The target is YoeB, a bacterial endoribonuclease that serves as the toxin of a toxin-antitoxin pair. The site spans two helices and a neighboring strand, and the design is a 78-residue helical minibinder.

Target sequence: MSVKFLDEAWEEYVAWQDEDHKTLKRINQLIKSIQRDGLESGLGKPERLKYQAGWSRRINQQDQLVYTVKAGQLVIVACKNHY

Starting binder: QSNIPVNPDVVKIGFDLLQNDADMLKRTIERAENGEYTERMLAFLLAVAKAIEAKGRQPELGKELREVAERRMAALAQ

Computed backbone of the complex, before any changes:
């Protein structure tokens, strides 16, 4: 399954280079877990979103990885600050 | 050293994303030209750009990103 980022998710990922490299490592581990373990199993306590299509996994206490699938691609919607 | 370290696994993800999305790559070039990135962000983008230039699907856009990232990093070093 190929991976795509939405524009906002890409800018958040680039911004993490200047903030916290451990968070980048965690995001990468979560993406690998999605690809290996599927959408609803693996690292980060995967949960289906309540009010929109997609899933979330916990990056840290304040941040979640939000993702969905479109046309067979894993689409990263956000990787910083989601309530 | 003056070299800002960038994780190879992180560069790989950036390479895969940008080499497969020309519009995102073009927007990233534009943001770099507009001075929107810090030195650490530019170091990451420079590493990704070098990979795209060497082995990506759109090496000319990789070259553009490398050149702008180098120019902006040089300006920040002053």
């Amino acid at each position: 399954m190929s991976v795509k980022f939405l524009d906002e998710a890409w800018e958040e990922y680039v911004a993490w280079q200047d903030e916290d490299h451990k968070t980048l490592k965690r995001i990468n581990q979560l993406i690998k877990s999605i690809q290996r373990d599927g959408l609803e199993s693996g690292l980060g306590k995967p949960e289906r979103l309540k009010y929109q299509a997609g899933w979330s996994r916990r990056i840290n206490q304040q941040d979640q990885l939000v993702y969905t699938v479109k046309a067979g691609q894993l689409v990263i919607v956000a990787c910083k600050n989601h309530y | 050293q003056s070299n800002i370290p960038v994780n190879p696994d992180v560069v790989k993800i950036g390479f895969d994303l940008l080499q497969n999305d020309a519009d995102m790559l073009k927007r990233t070039i534009e943001r770099a030209e507009n001075g929107e990135y810090t030195e650490r962000m530019l170091a990451f983008l420079l590493a990704v750009a070098k990979a795209i230039e060497a082995k990506g699907r759109q090496p000319e856009l990789g070259k553009e990103l490398r050149e702008v990232a180098e120019r902006r990093m040089a300006a920040l070093a002053q």

Nothing here comes from an experiment: both the structures and the effects on binding are computed. Each mutant is made from and compared with the baseline, the best design so far.

## Mutant 1

D9->A + M24->V is predicted to destabilize the complex greatly. On binder helix 2, methionine reaches target F5 and W10, whereas the shorter valine reaches only W10. Position 9, on helix 1, only grazes the target either way. Reduced packing may be responsible, but the substitutions are not separated.

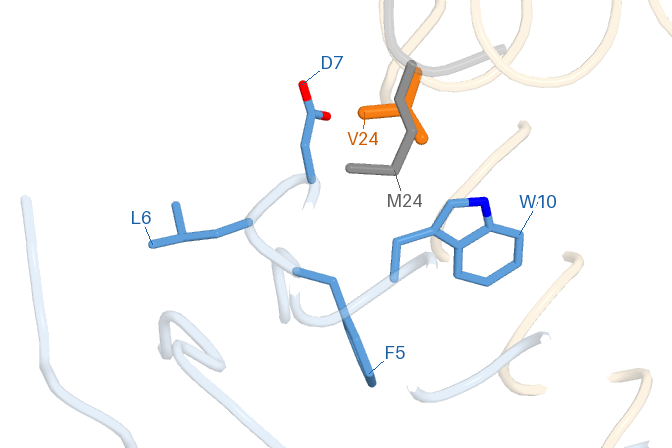
M24->V near target F5 and W10, with the old side chain gray, the new one orange and target residues blue. Only one of the repeated predictions is pictured each time, with dashes for its possible hydrogen bonds; the discussion ignores those that don't recur across predictions.

## Mutant 2

R40->P + M41->R, on helix 3, is predicted to be neutral. Proline touches target Q17 as well as D18. The new arginine keeps methionine's contacts with target V14, A15 and D18 and adds a salt bridge to D18, so its long aliphatic stem probably stands in for methionine.

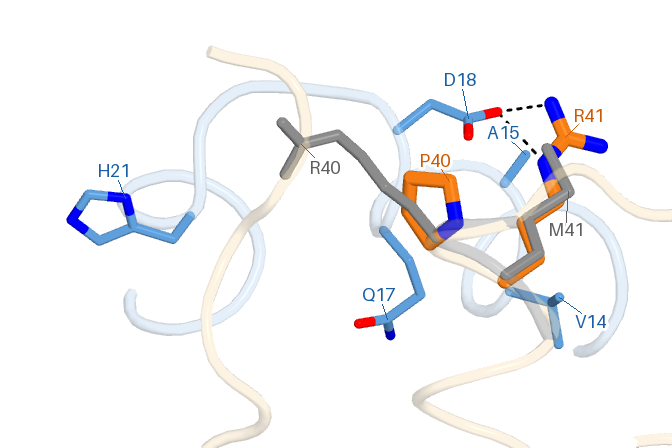
R40->P + M41->R beside target V14, A15, Q17 and D18.

## Mutant 3

D21->N + M41->G gives a large predicted loss, and the binder cannot be placed reliably. Glycine removes the side chain covering target V14, A15 and D18 and may weaken helix 3. Binder loop residue D21 only brushes target K4 beforehand, though its replacement could contribute.

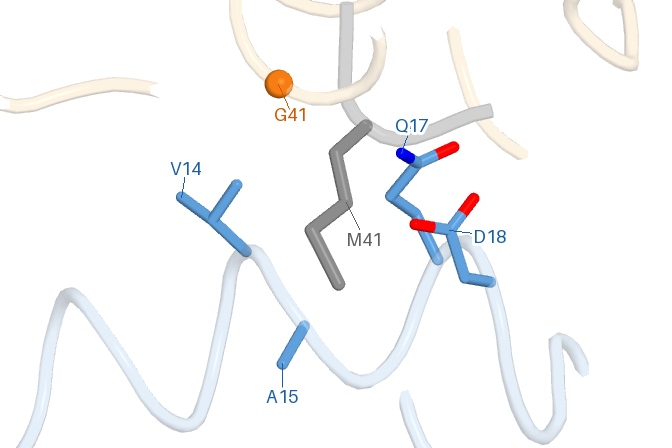
M41->G opposite target V14, A15 and D18.

## Mutant 4

D21->E + F44->I is computed to be strongly unfavorable. Glutamate reaches target K4, but on helix 3, a ring spanning target W10, Y13 and Q17 gives way to an isoleucine touching only W10. The binder shifts, and its T28 loses a hydrogen bond to target W10, suggesting the ring helps seat it.

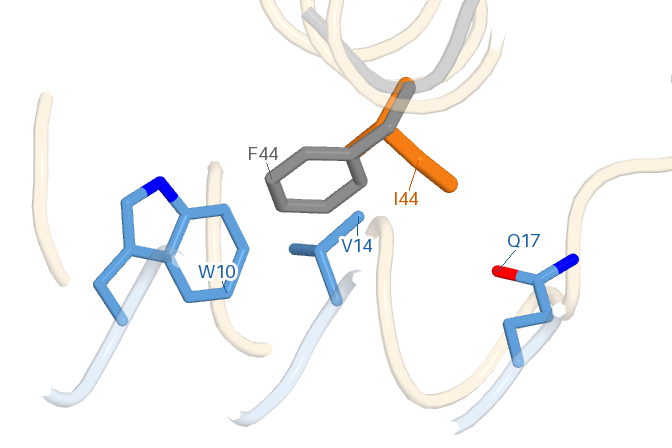
F44->I near target W10, V14 and Q17, with the old binder overlaid on the new pose.

## Mutant 5

V10->M is predicted to be highly deleterious. This helix 1 residue leaves target Y13 and lies against target L24 and K25 instead, perhaps because the longer chain does not fit where valine sits.

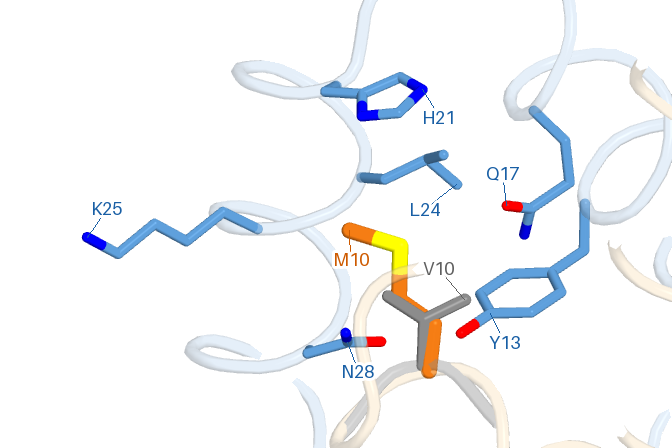
V10->M among target Y13, L24 and K25.

## Mutant 6

With V10->W + F44->S, the predicted loss is large. The new tryptophan touches target W10, Y13, V14, Q17 and L24 and hydrogen-bonds to the Y13 backbone. Serine hydrogen-bonds to target Q17 but gives up phenylalanine's aromatic packing. The added contacts apparently cannot offset that loss, or the tryptophan crowds the interface.

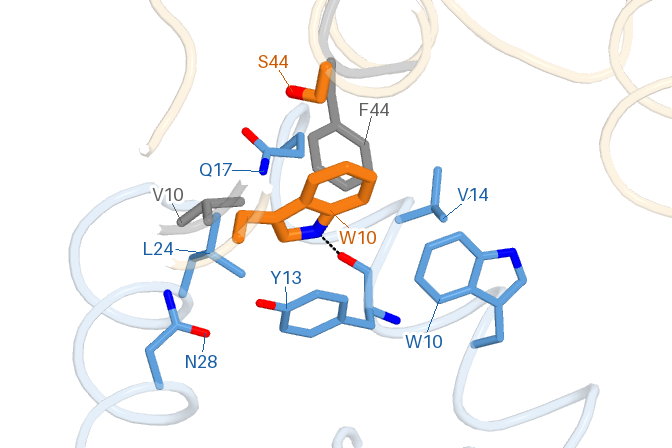
V10->W + F44->S around target W10, Y13 and Q17.

## Mutant 7

M24->F is predicted to destabilize the complex severely, leaving no trustworthy binding mode. Flexible methionine fits against target F5 and W10, where a rigid ring is probably too bulky.

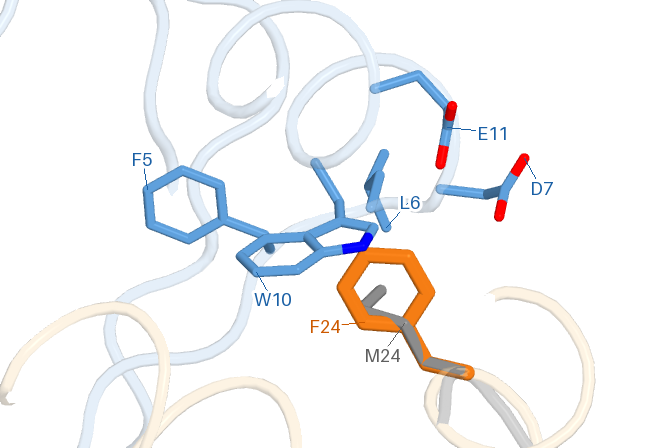
M24->F near target F5 and W10, with the mutant overlaid on the earlier pose.

## Mutant 8

V10->A brings a large predicted gain and becomes the baseline. Alanine keeps the contact with target Y13 and adds target L24. Binder D9 now forms a salt bridge with target K32, and binder I13 reaches target F5. Since methionine fares poorly here, a reasonable inference is that a small side chain lets helix 1 settle more snugly.

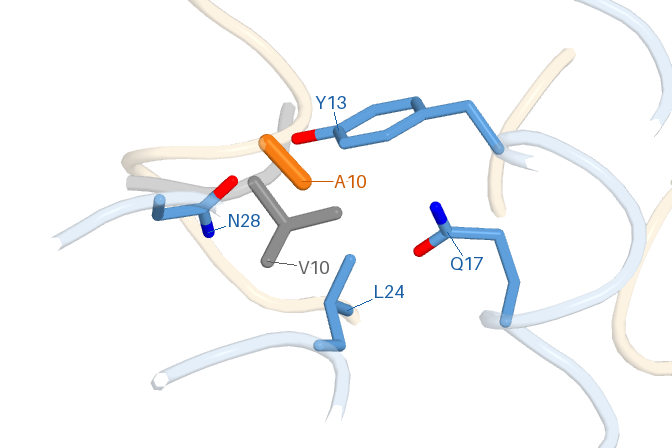
V10->A beside target Y13 and L24.

## Mutant 9

I13->S + Y37->D is computed to be unfavorable. On helix 1, serine trades isoleucine's packing against target F5, Y13 and N28 for contact with target L24 and a backbone hydrogen bond to N28. In the loop, aspartate loses tyrosine's hold on target E11 and V14 and may be repelled by E11. The binder also shifts, breaking the salt bridge to target K32.

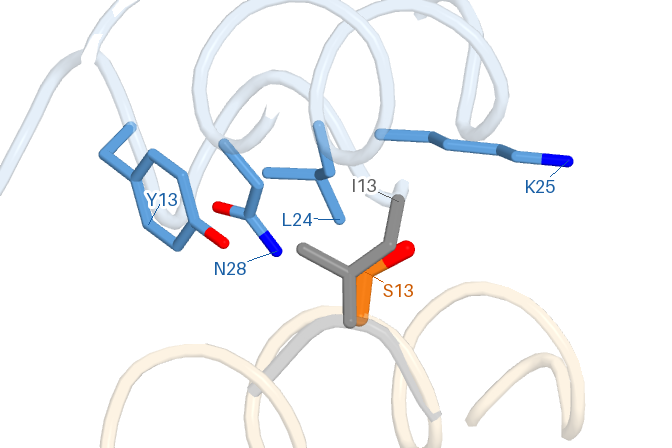
I13->S near target Y13, L24 and N28, with the old binder overlaid on the new pose.

## Mutant 10

L18->R + R31->L is predicted to be strongly deleterious. Position 18, on helix 1, still touches target W10, but now brings a charge to a hydrophobic patch. Leucine on helix 2 cannot keep arginine's salt bridge to target E11, and binder Y37 loses E11 too. Either substitution could be costly.

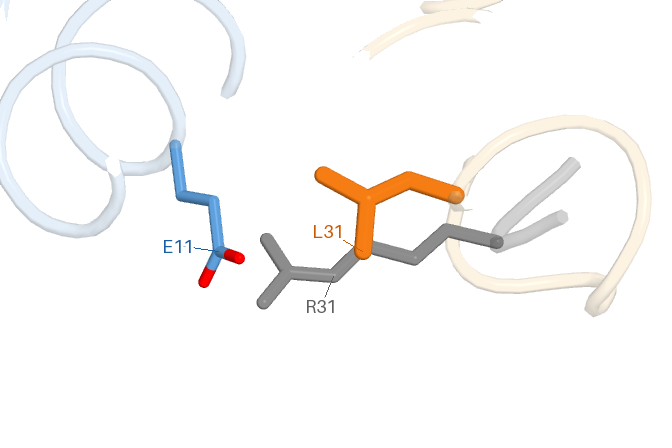
R31->L next to target E11.

## Mutant 11

L45->H yields a predicted loss. Both helix 3 side chains touch target V14, though polar histidine is presumably a poorer partner. Contacts also rearrange on helix 1, where binder I13 gains target W10 but loses target Y13 and N28.

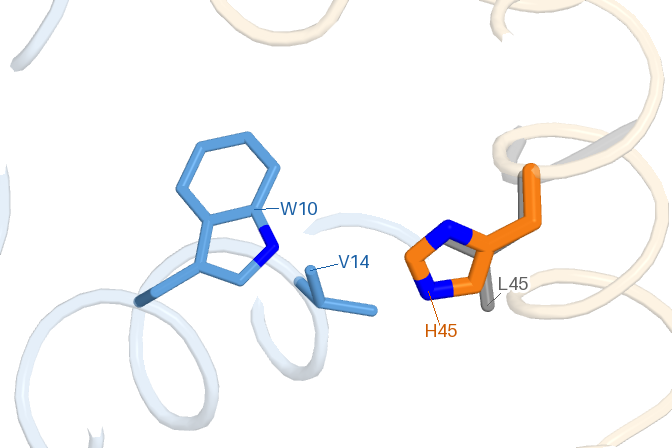
L45->H near target W10 and V14.

## Mutant 12

R40->H leaves predicted binding essentially unchanged. A hydrogen bond replaces the baseline's salt bridge to target D18 while packing persists, so the charge seems dispensable. The baseline keeps arginine.

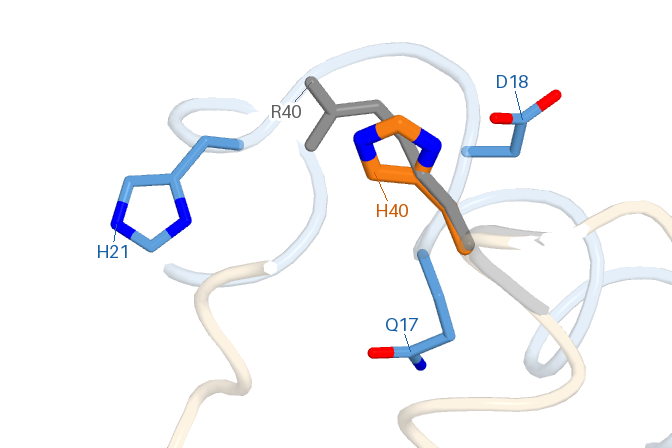
R40->H beside target Q17, D18 and H21.

## Mutant 13

M41->Y + L45->R is computed to be very unfavorable, with no dependable placement of the binder. Both original residues contact target V14, and a bulky ring plus a charge probably suit that small hydrophobic surface poorly.

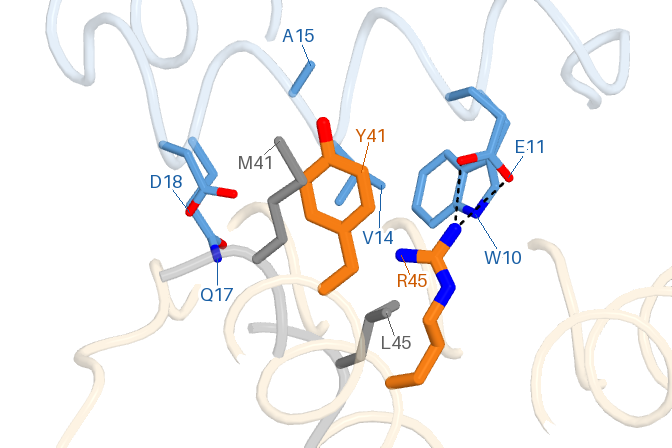
M41->Y + L45->R around target V14, A15 and D18.

## Mutant 14

For D9->E, the predicted effect is neutral, and the baseline stands. Either acid forms the salt bridge with target K32, whose flexibility likely accommodates the extra methylene.

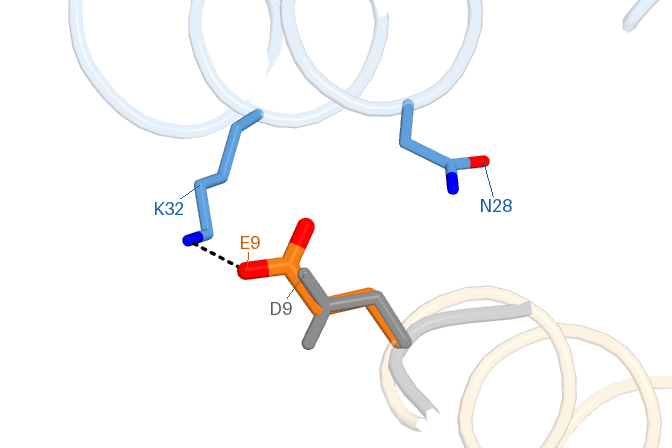
D9->E near target N28 and K32.

## Mutant 15

R27->K + M41->V produces a large predicted loss. Lysine on helix 2 preserves the salt bridge to target D7, while valine retains target V14 but loses A15 and D18. Binder F44 and L45 shed contacts as well. This points toward valine's short reach, without clearing the lysine.

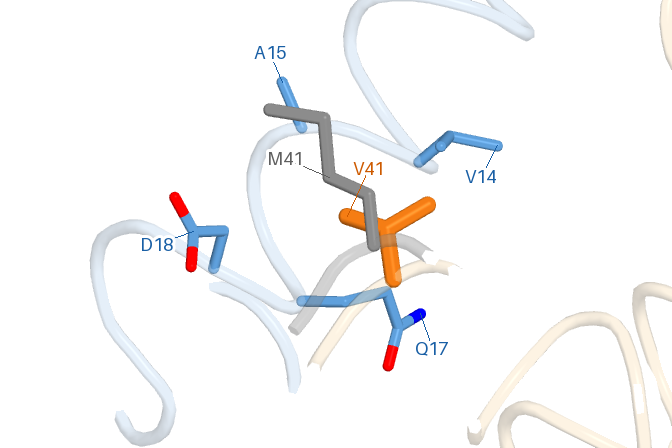
M41->V opposite target V14, A15 and D18.

## Mutant 16

G14->L + L45->M is predicted to destabilize the complex greatly, and no reliable pose emerges. The helix 1 glycine skims target W10, so there may be no room for leucine. The effect of replacing binder L45, against target V14, cannot be separated.

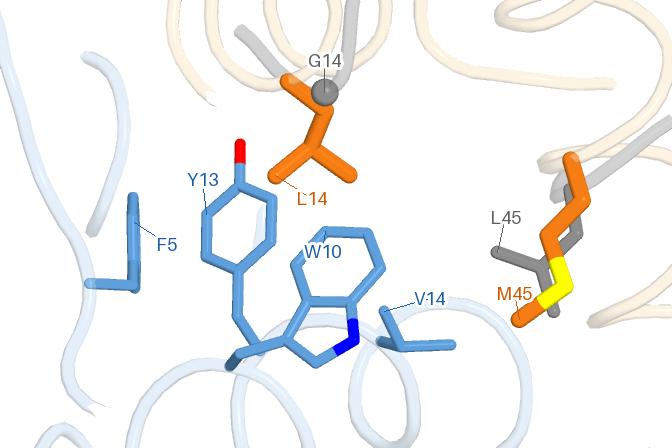
G14->L + L45->M near target F5, W10, Y13 and V14.

## Mutant 17

M41->F alone is predicted to be highly deleterious. Methionine lies across target V14, A15 and D18, but the mutant's placement is too uncertain to assign contacts. Hydrophobicity seems insufficient here, and a flexible, unbranched shape may matter more.

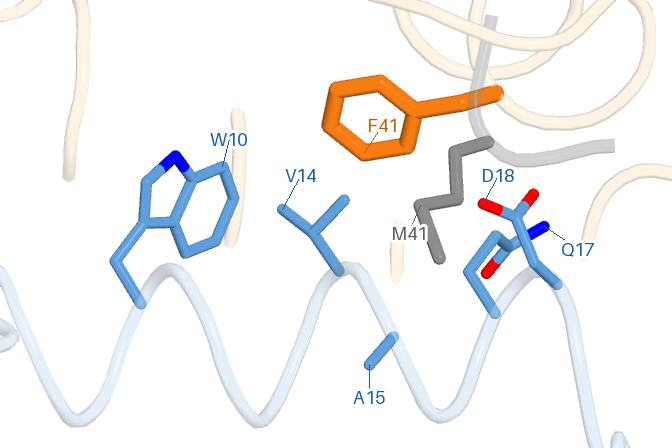
M41->F beside target V14, A15 and D18.

## Mutant 18

L17->V + M24->L is computed to be favorable and is carried forward. On helix 1, valine keeps target F5 and W10 and exchanges target K4 for V3. Leucine keeps the baseline methionine's contact with target W10 and adds D7, while binder I13 gains target I31. The more compact pair may fit better, though neither substitution can be credited alone.

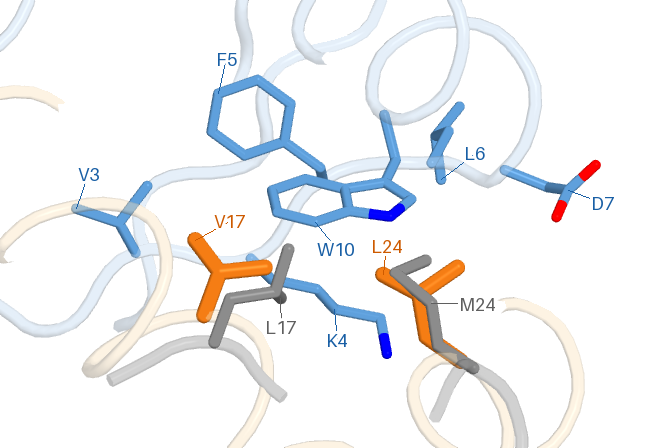
L17->V + M24->L near target V3, F5, D7 and W10.

## What the target wants

The best design overall carries V10->A + L17->V + M24->L, a large predicted gain over the start.

Final binder: QSNIPVNPDAVKIGFDVLQNDADLLKRTIERAENGEYTERMLAFLLAVAKAIEAKGRQPELGKELREVAERRMAALAQ

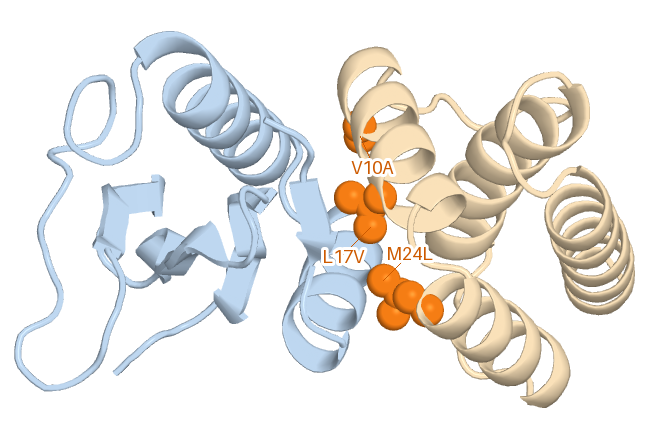
The final complex, with the target pale blue, the binder pale orange and side chains that differ from the start as orange spheres.

The predictions favor hydrophobic cover for target F5, W10 and Y13, supplied by binder I13, V17, L18, L24 and F44. Helix 1 does best with alanine at position 10 and probably needs position 14 to stay small. Around target V14, they favor leucine at binder position 45 and a long, flexible side chain at 41.

Polar contacts border this core. Binder R27 and R31 pair with target D7, binder R31 and Y37 with target E11, and an acid at binder position 9 with target K32, while binder T28 hydrogen-bonds to target W10. Binder position 40 appears tolerant.

The predictions argue against bulk at binder position 10, aromatic rings at 24 or 41, and histidine at 45. Paired substitutions also caution, less directly, against shortening 13 or 41, removing the ring at 44, or giving up the partners of target E11.